The starting design is a 65-residue minibinder posed against ribonuclease VapC from the Terrabacteria group, an RNA-cutting toxin of a toxin–antitoxin pair. Every structure and every binding outcome described here is the output of a computational model, not a laboratory measurement.

Target, ribonuclease VapC: MKGLLDTSVFVAREQERPLGALPEDNAVSVITVGELRLGVLMSDDPDDRARRLATVTDVEREFEVIPIDERVVREFARLVAAARRAGRRPATTDALIAATAAAHGLTIYTQNAGFRLFASIDVVIV

Starting binder: QEKKRWKAFTDFLKLIVSLFSSDGNEESIKKGKAKLKALKKEAENDEELRDGVETAEELFESIIQ

The two are predicted to dock like this:
């Protein structure tokens, strides 16, 4: 089983917080890489900024980074439309990560229970 | 025509991803605004595309502020 690890997994690892079991084979969305890099840019403390930079650098080296392509974008539009019809407005970055999982048949591993908003996506809380 | 709209939407989202690594590159922001304006007009009567474009707009606006 191949997992798609979202941003919360890496934040937890960086902060040395507990994580549940992850699968042996994992990928990340380019959105997660983007979120981690934005965290570097937004950090005011030099030591925190350096730690966050090391995190994103390690993630890019350690994991396959799945890009945004037309297949992902079509899944994104589908998931967003379905959520809005159900009266919900998902965060754009979460919807893009969910779309990546849908397009690639991956299970999302996350500490963010909000991913369960996307009914057609397999989500494991870790 | 439909394929062209989906390619345009994909290109816009790729531009958004590129902005995560920049401090507000003026040229990229201007390009993003132009792409968004054109895309919103093209998506006007396509319900599925319109919702996706509006949601992507929210992310774009949050990054460029």
């Amino acid at each position: 089983m191949k997992g798609l690890l979202d941003t919360s997994v890496f934040v937890a690892r960086e902060q040395e917080r507990p994580l549940g079991a992850l699968p042996e084979d994992n990928a990340v969305s380019v959105i997660t890489v983007g979120e981690l890099r934005l965290g570097v840019l937004m950090s005011d403390d030099p030591d925190d900024r350096a730690r966050r930079l090391a995190t994103v650098t390690d993630v890019e080296r350690e994991f396959e980074v799945i890009p945004i392509d037309e297949r992902v974008v079509r899944e994104f539009a589908r998931l967003v439309a379905a959520a809005r019809r159900a009266g919900r407005r998902p965060a754009t970055t979460d919807a893009l990560i969910a779309a990546t999982a849908a397009a690639h048949g991956l299970t999302i591993y996350t500490q963010n229970a909000g991913f369960r908003l996307f009914a057609s996506i397999d989500v494991v809380i870790v | 025509q439909e394929k062209k709209r989906w390619k345009a939407f994909t290109d816009f989202l790729k531009l958004i991803v590129s902005l995560f690594s920049s401090d507000g590159n003026e040229e990229s922001i201007k390009k993003g605004k132009a792409k968004l304006k054109a895309l919103k007009k093209e998506a006007e009567n396509d319900e599925e595309l319109r919702d996706g474009v509006e949601t992507a707009e929210e992310l774009f606006e949050s990054i460029i502020q």

The binder lies on the target with its first and third helices. Along helix 1, Trp6, Phe9, Thr10, Leu13, Val17 and Phe20 form a mostly greasy strip. Trp6 covers the target's Glu70, Val73, Arg74 and Ala77; Phe9 meets Val73 and Phe76; Thr10 sits by Asp69, Glu70 and Val73; Leu13 reaches Val73 and Leu96; Val17 touches Val30; and Phe20 rests on Gly34 and Leu38. Helix 3 is more polar. Its Asp51, Glu54 and Glu58 form salt bridges with the target's Arg84, and Glu58 also pairs with Arg89. Between them, Thr55 packs among Phe76, Val80 and Thr92 while hydrogen-bonding to Arg84 and Thr92. Glu48 lies against Ala77, and Leu59 against Thr92 and Thr93. Each mutant below is compared with the incumbent, the best design so far, and its replacements are kept only if it is predicted to be better.

The mutant Glu2→Tyr plus Glu58→Tyr, with one replacement at the start of helix 1 and one in helix 3, is computed to be strongly unfavorable. In the incumbent, Glu2 only grazes the target's Arg74, whereas Glu58 bridges Arg84 and Arg89. Neither tyrosine is placed reliably. Tyrosine carries no negative charge to offer two arginines, which may explain part of the loss.

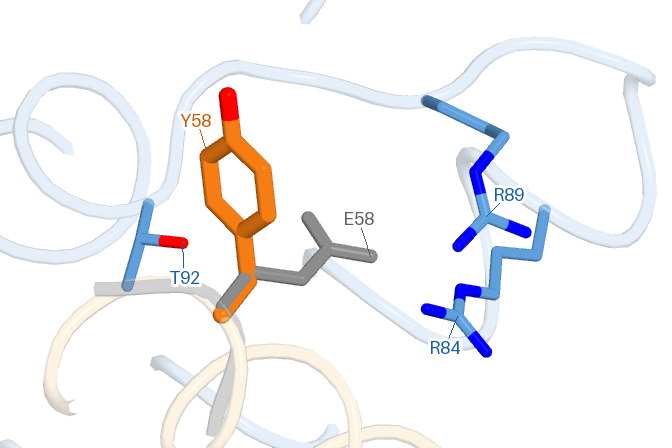
Glu58→Tyr on the binder, old side chain in gray and new one in orange, with the target's Arg84, Arg89 and Thr92 in blue. The close-ups each come from a single predicted structure, whose polar contacts are dashed; a bond that most other predictions lack is treated as absent in the text.

The mutant Trp6→Tyr plus Glu58→Tyr has a predicted effect that is negative, and large. Trp6 covers Glu70, Val73, Arg74 and Ala77 on the target, and Glu58 again gives up its two arginine partners. The model settles on no dependable position for either new side chain. Losing the charge at 58 is again a plausible contributor, but the share due to position 6 cannot be separated.

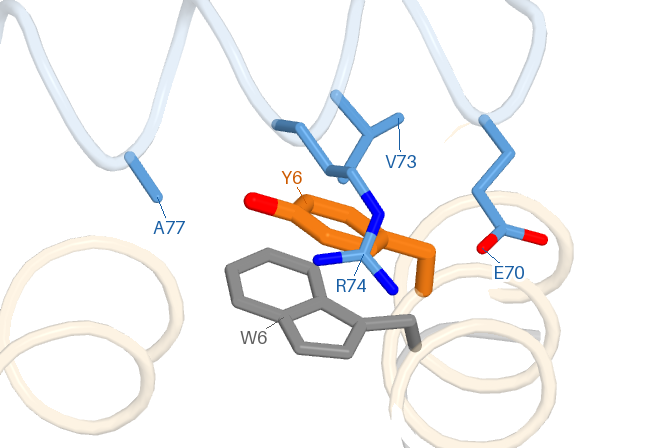
Trp6→Tyr on the binder, beside the target's Glu70, Val73, Arg74 and Ala77.

The mutant Phe9→Trp plus Glu48→His is expected to reduce affinity greatly. Phe9, in helix 1, sits against the target's Val73 and Phe76; Glu48, in helix 3, lies on Ala77. The new contacts cannot be read with confidence. Tryptophan is bulkier than phenylalanine and may not fit the same space, though the histidine could equally be at fault.

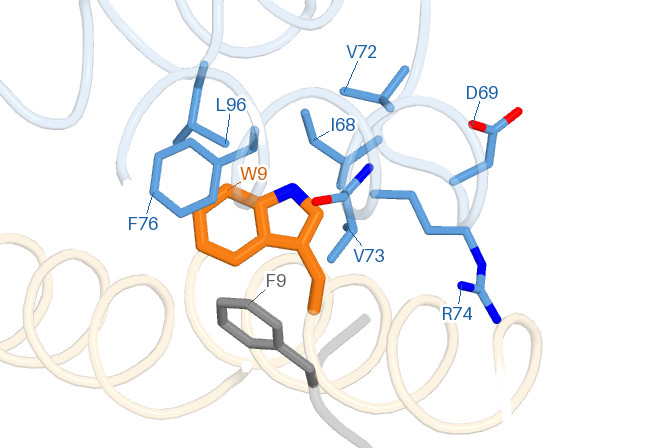
Phe9→Trp on the binder, among target residues including Val73, Phe76 and Leu96.

The mutant Val17→His plus Leu59→Tyr brings a large predicted loss, so the incumbent stands. Yet its contacts look healthy. His17 keeps Val30, adds Ile31 and Ile68, and its side chain hydrogen-bonds to the backbone of Val30. Tyr59 still packs on Thr92 and Thr93. Elsewhere, Leu13 trades Leu96 for Phe76, while Lys14 and Phe20 gain contacts with Ile68 and Glu35. These contacts do not explain the result; a longer contact list is no guarantee of a better prediction.

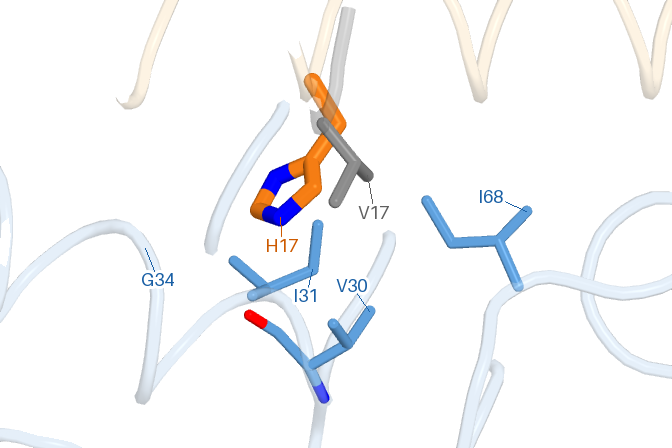
Val17→His on the binder, facing the target's Val30, Ile31, Gly34 and Ile68.

The mutant Asp51→Lys plus Glu54→Asp, both in helix 3, is computed to be highly unfavorable. Each original residue forms a salt bridge with the target's Arg84. Lys51 puts a positive charge where a negative one faced that arginine, so repulsion is a likely factor. Asp54 keeps its charge on a shorter side chain, and its own effect is unknown; neither is confidently placed.

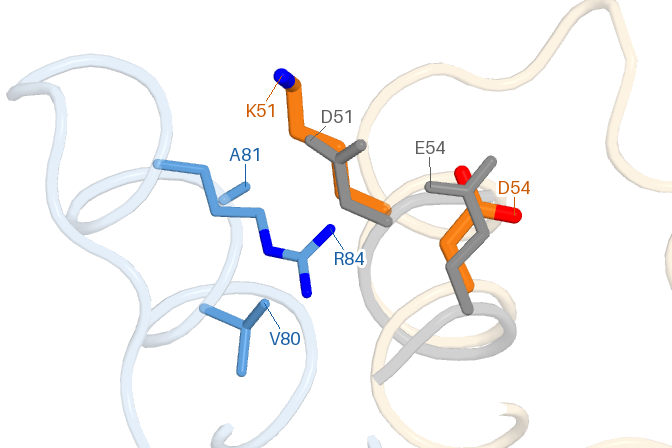
Asp51→Lys and Glu54→Asp on the binder, near the target's Val80, Ala81 and Arg84.

The mutant Asp23→Glu plus Leu59→Thr is predicted to bind much less well. Asp23, in a loop, makes only marginal contact with the target's Leu41. Leu59, in helix 3, packs on Thr92 and Thr93. The model gives no trustworthy view of the replacements, but threonine is smaller and more polar than leucine, so lost greasy surface at 59 may contribute.

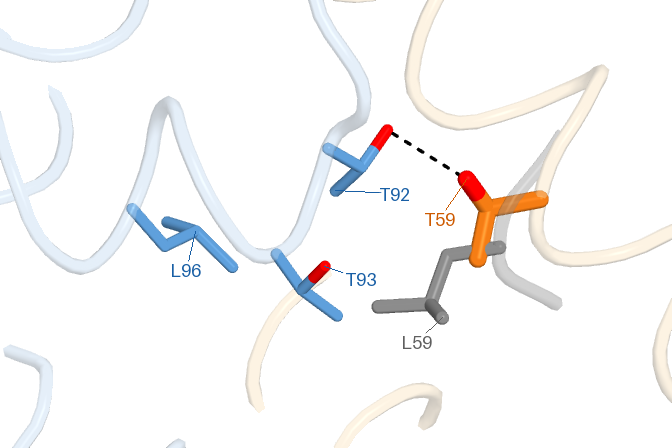
Leu59→Thr on the binder, with the target's Thr92, Thr93 and Leu96.

The mutant Lys7→Val plus Val17→Leu, entirely within helix 1, is expected to reduce affinity sharply. Position 7 skims Glu70 before and after. Leu17 moves from the target's Val30 to Ile31, and neighboring Thr10 loses its contact with Glu70. These shifts are too small to account for so large a drop, and the incumbent remains.

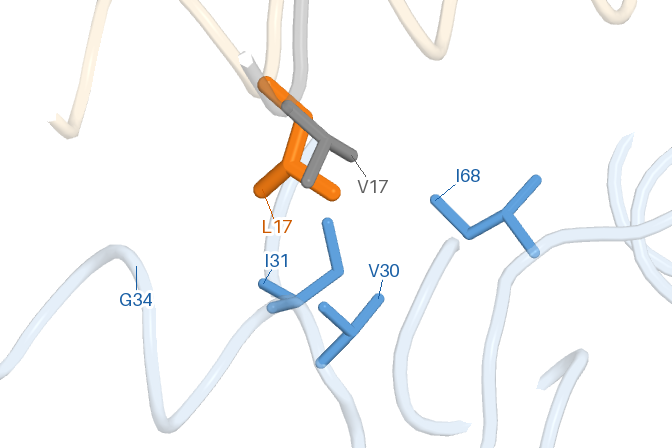
Val17→Leu on the binder, near the target's Val30, Ile31, Gly34 and Ile68.

The mutant Thr10→Tyr plus Lys14→Ile has a strongly negative predicted effect. Thr10 nestles against the target's Asp69, Glu70 and Val73, while Lys14 hardly meets Ile68. Neither new side chain has a reliable position. Tyrosine is far larger than threonine, and crowding at 10 is a reasonable suspicion.

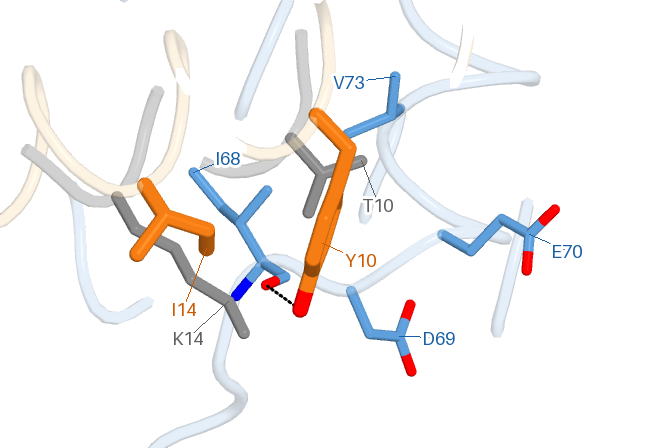
Thr10→Tyr and Lys14→Ile on the binder, with the target's Ile68, Asp69, Glu70 and Val73.

The mutant Asp51→Ser plus Glu58→Gln shows a predicted loss, again a large one. Both positions, in helix 3, trade a charged side chain for a neutral one. Asp51 had paired with the target's Arg84, and Glu58 with Arg84 and Arg89. Glutamine is close to glutamate in size, so the missing charge at 58 is a likely contributor, but the pairing of edits leaves this unproven.

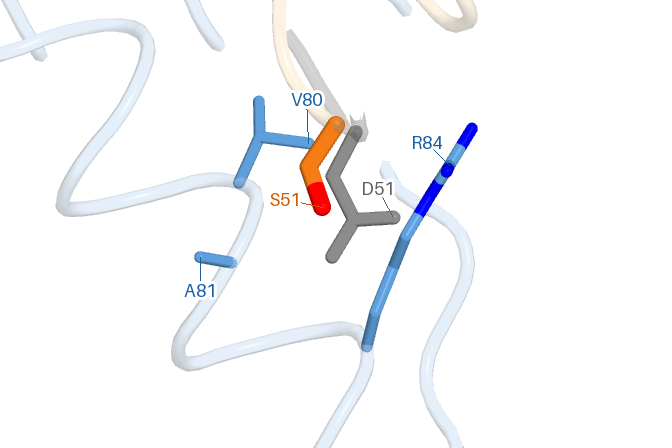
Asp51→Ser on the binder, beside the target's Val80, Ala81 and Arg84.

The mutant Thr10→Val plus Leu59→Tyr is computed to be very unfavorable. Valine is close to threonine in size but lacks its hydroxyl, which may suit the neighborhood of the target's Asp69 and Glu70 less well. Leu59 gives up its place on Thr92 and Thr93 to a larger, more polar ring. No confident contacts emerge for either, and the blame cannot be divided.

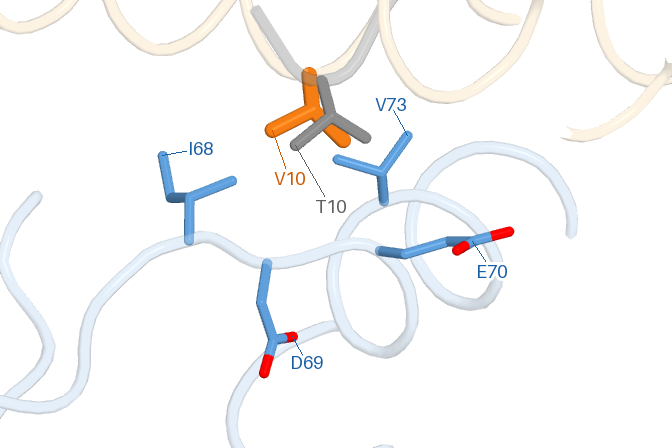
Thr10→Val on the binder, near the target's Ile68, Asp69, Glu70 and Val73.

The mutant Thr10→Tyr plus Asp51→Asn is predicted to be far weaker than the incumbent. Tyr10 replaces a small side chain beside the target's Asp69, Glu70 and Val73; Asn51 removes the charge that pairs with Arg84. Neither is modelled with confidence. Tyrosine's bulk at 10 remains a possible cause, this time with a different partner edit.

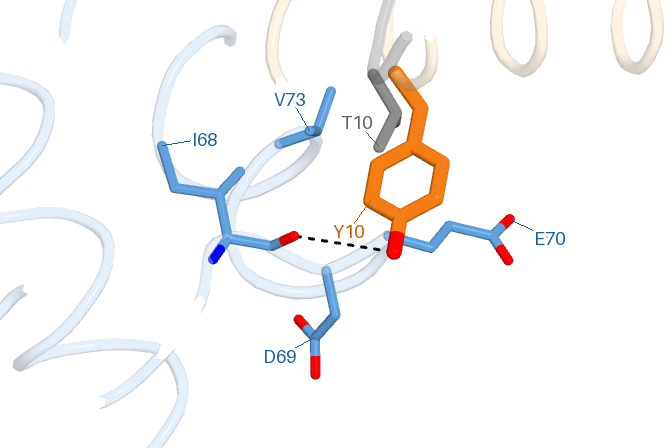
Thr10→Tyr on the binder, facing the target's Ile68, Asp69, Glu70 and Val73.

The mutant Lys14→Asn plus Phe20→Met, both in helix 1, is computed to be favorable, a plain gain, and becomes the new incumbent. Lys14 had hardly touched the target; the side chain of Asn14 hydrogen-bonds to the backbone of Ile68. Met20 keeps Gly34, swaps packing on Leu38 for Glu35, and forms a backbone-to-backbone hydrogen bond with Leu38. In helix 3, Asp51 also comes to pack on Ala81. The new polar contacts plausibly help, though the two replacements are not separated.

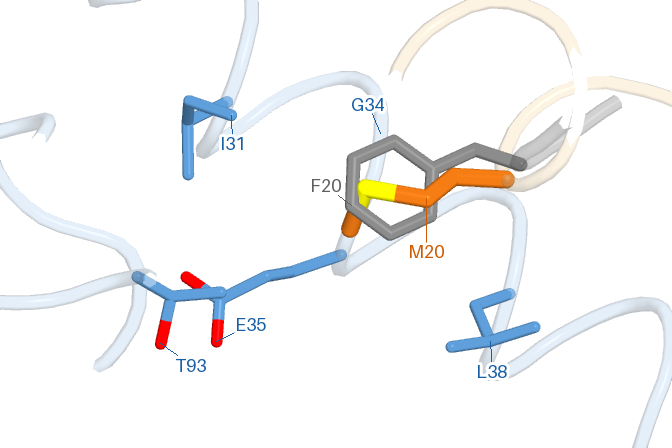
Phe20→Met on the binder, with target residues including Gly34, Glu35 and Leu38.

The mutant Trp6→Val plus Asp51→Ala is expected to enhance affinity, again plainly, and takes over as the incumbent. Val6 still packs on the target's Glu70, Val73 and Arg74 but leaves Ala77. Ala51 gives up the salt bridge with Arg84, yet packs on Val80, Ala81 and Arg84. Leu13 exchanges Val73 for Ile68, Ser21 meets Arg37, and Glu47 forms a salt bridge with Arg85. A small nonpolar residue probably suits the greasy surface of Val80 and Ala81, but the gain belongs to the pair.

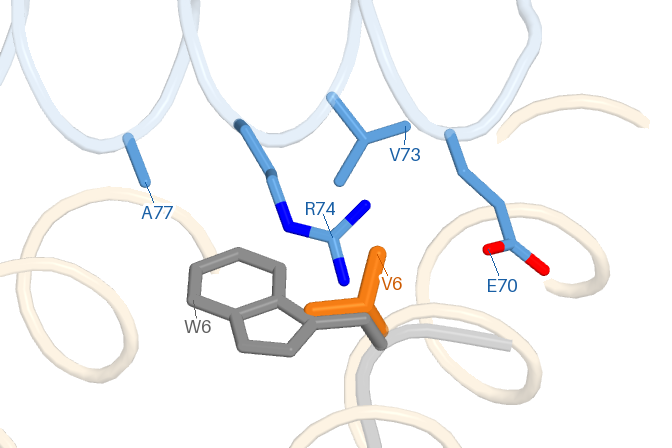
Trp6→Val on the binder, beside the target's Glu70, Val73, Arg74 and Ala77.

The mutant Leu13→Met plus Met20→Ser carries a large predicted loss, and both replacements are dropped. Met13 keeps Leu96 and exchanges Ile68 for Val73. Ser20 holds no lasting contact, losing Gly34, Glu35 and the backbone bond to Leu38. Val6 also leaves Val73 and Ala51 leaves Val80, while Thr10 gains Glu70. Serine is probably too small and polar to replace methionine here, although position 13 changes too.

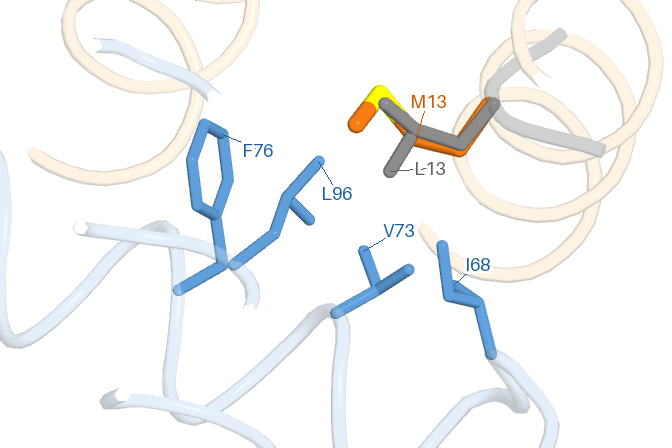
Leu13→Met on the binder, among the target's Ile68, Val73, Phe76 and Leu96.

The mutant Ser21→Leu plus Thr55→Ser is predicted to perform about as well as the incumbent, which is retained. Leu21 turns from the target's Arg37 to Val33. Ser55 loses Phe76 and the bond to Arg84, but keeps Val80 and its backbone hydrogen bond to Thr92, adding a side-chain one to Thr92. Leu13 gains Val73 and Phe76, and Thr10 gains Glu70; Val6 loses Val73, and Met20 its backbone bond. Gains and losses may roughly cancel.

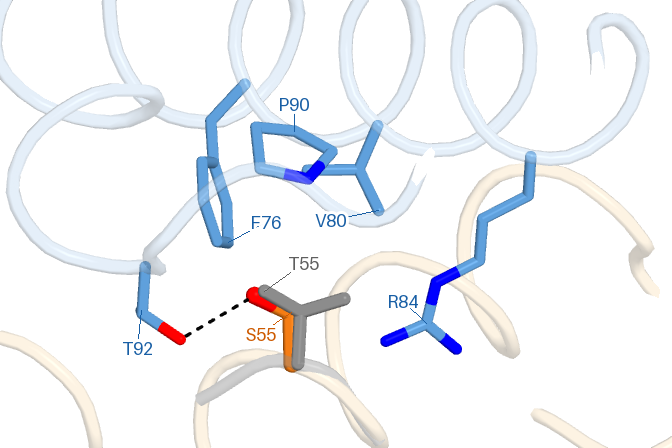
Thr55→Ser on the binder, near target residues including Phe76, Val80, Arg84 and Thr92.

The mutant Asp11→Ser plus Ser21→Leu has a predicted effect that is essentially neutral, so nothing is carried forward. Position 11 has no lasting contact with the target before or after. Leu21 again moves from Arg37 to Val33. Thr10 gains Glu70, Leu13 gains Val73, and Met20 packs on Leu38 while losing its backbone bond there. Exchanging one modest contact for another probably changes little.

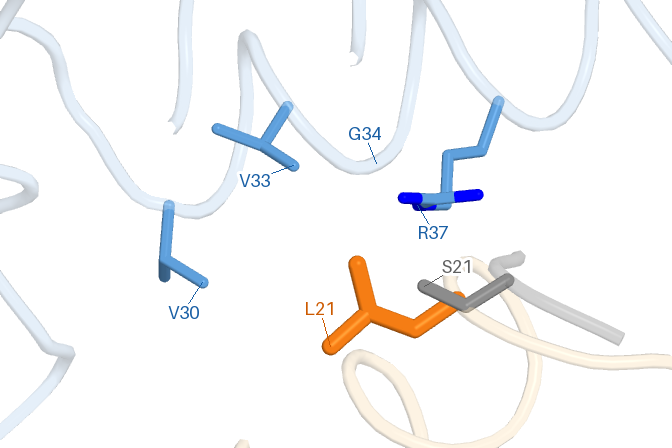
Ser21→Leu on the binder, with the target's Val30, Val33, Gly34 and Arg37.

The best design overall is therefore the one carrying Trp6→Val, Lys14→Asn, Phe20→Met and Asp51→Ala, predicted to be far better than the starting design.

Final binder: QEKKRVKAFTDFLNLIVSLMSSDGNEESIKKGKAKLKALKKEAENDEELRAGVETAEELFESIIQ

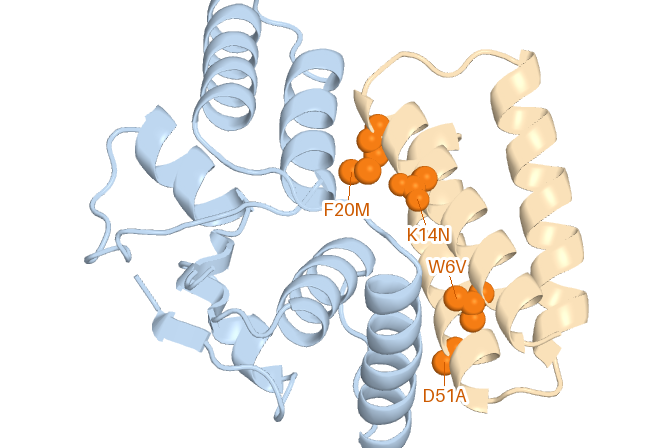
The whole final complex, target in pale blue and binder in pale orange, with the four replaced side chains as orange spheres.

What this target wants, so far as the predictions show, is a greasy helix 1 and a helix 3 that mixes acidic and small side chains. Since every mutant carries two replacements, these lessons remain tentative. At 58, the predictions favor glutamate facing Arg84 and Arg89: tyrosine and glutamine both accompany large losses. Glu54 also pairs with Arg84 and is best kept. At 51, alanine against Val80 and Ala81 appears in a better design, while lysine, serine and asparagine appear in much worse ones; a charge there seems dispensable, but a positive one is best avoided.

On helix 1, keep threonine at 10, where tyrosine and valine both coincide with large losses, and phenylalanine at 9. Valine serves at 6, and valine is also the safer choice at 17, where histidine and leucine fare badly for unclear reasons. Asparagine at 14 can reach the backbone of Ile68, and methionine at 20 looks preferable to serine. Leucine is favored at 13 and 59. Positions 11 and 21 tolerate change, as does 55 when threonine becomes serine. Above all, avoid stripping the acid from 58 or putting bulk at 10, and do not trust added contacts alone.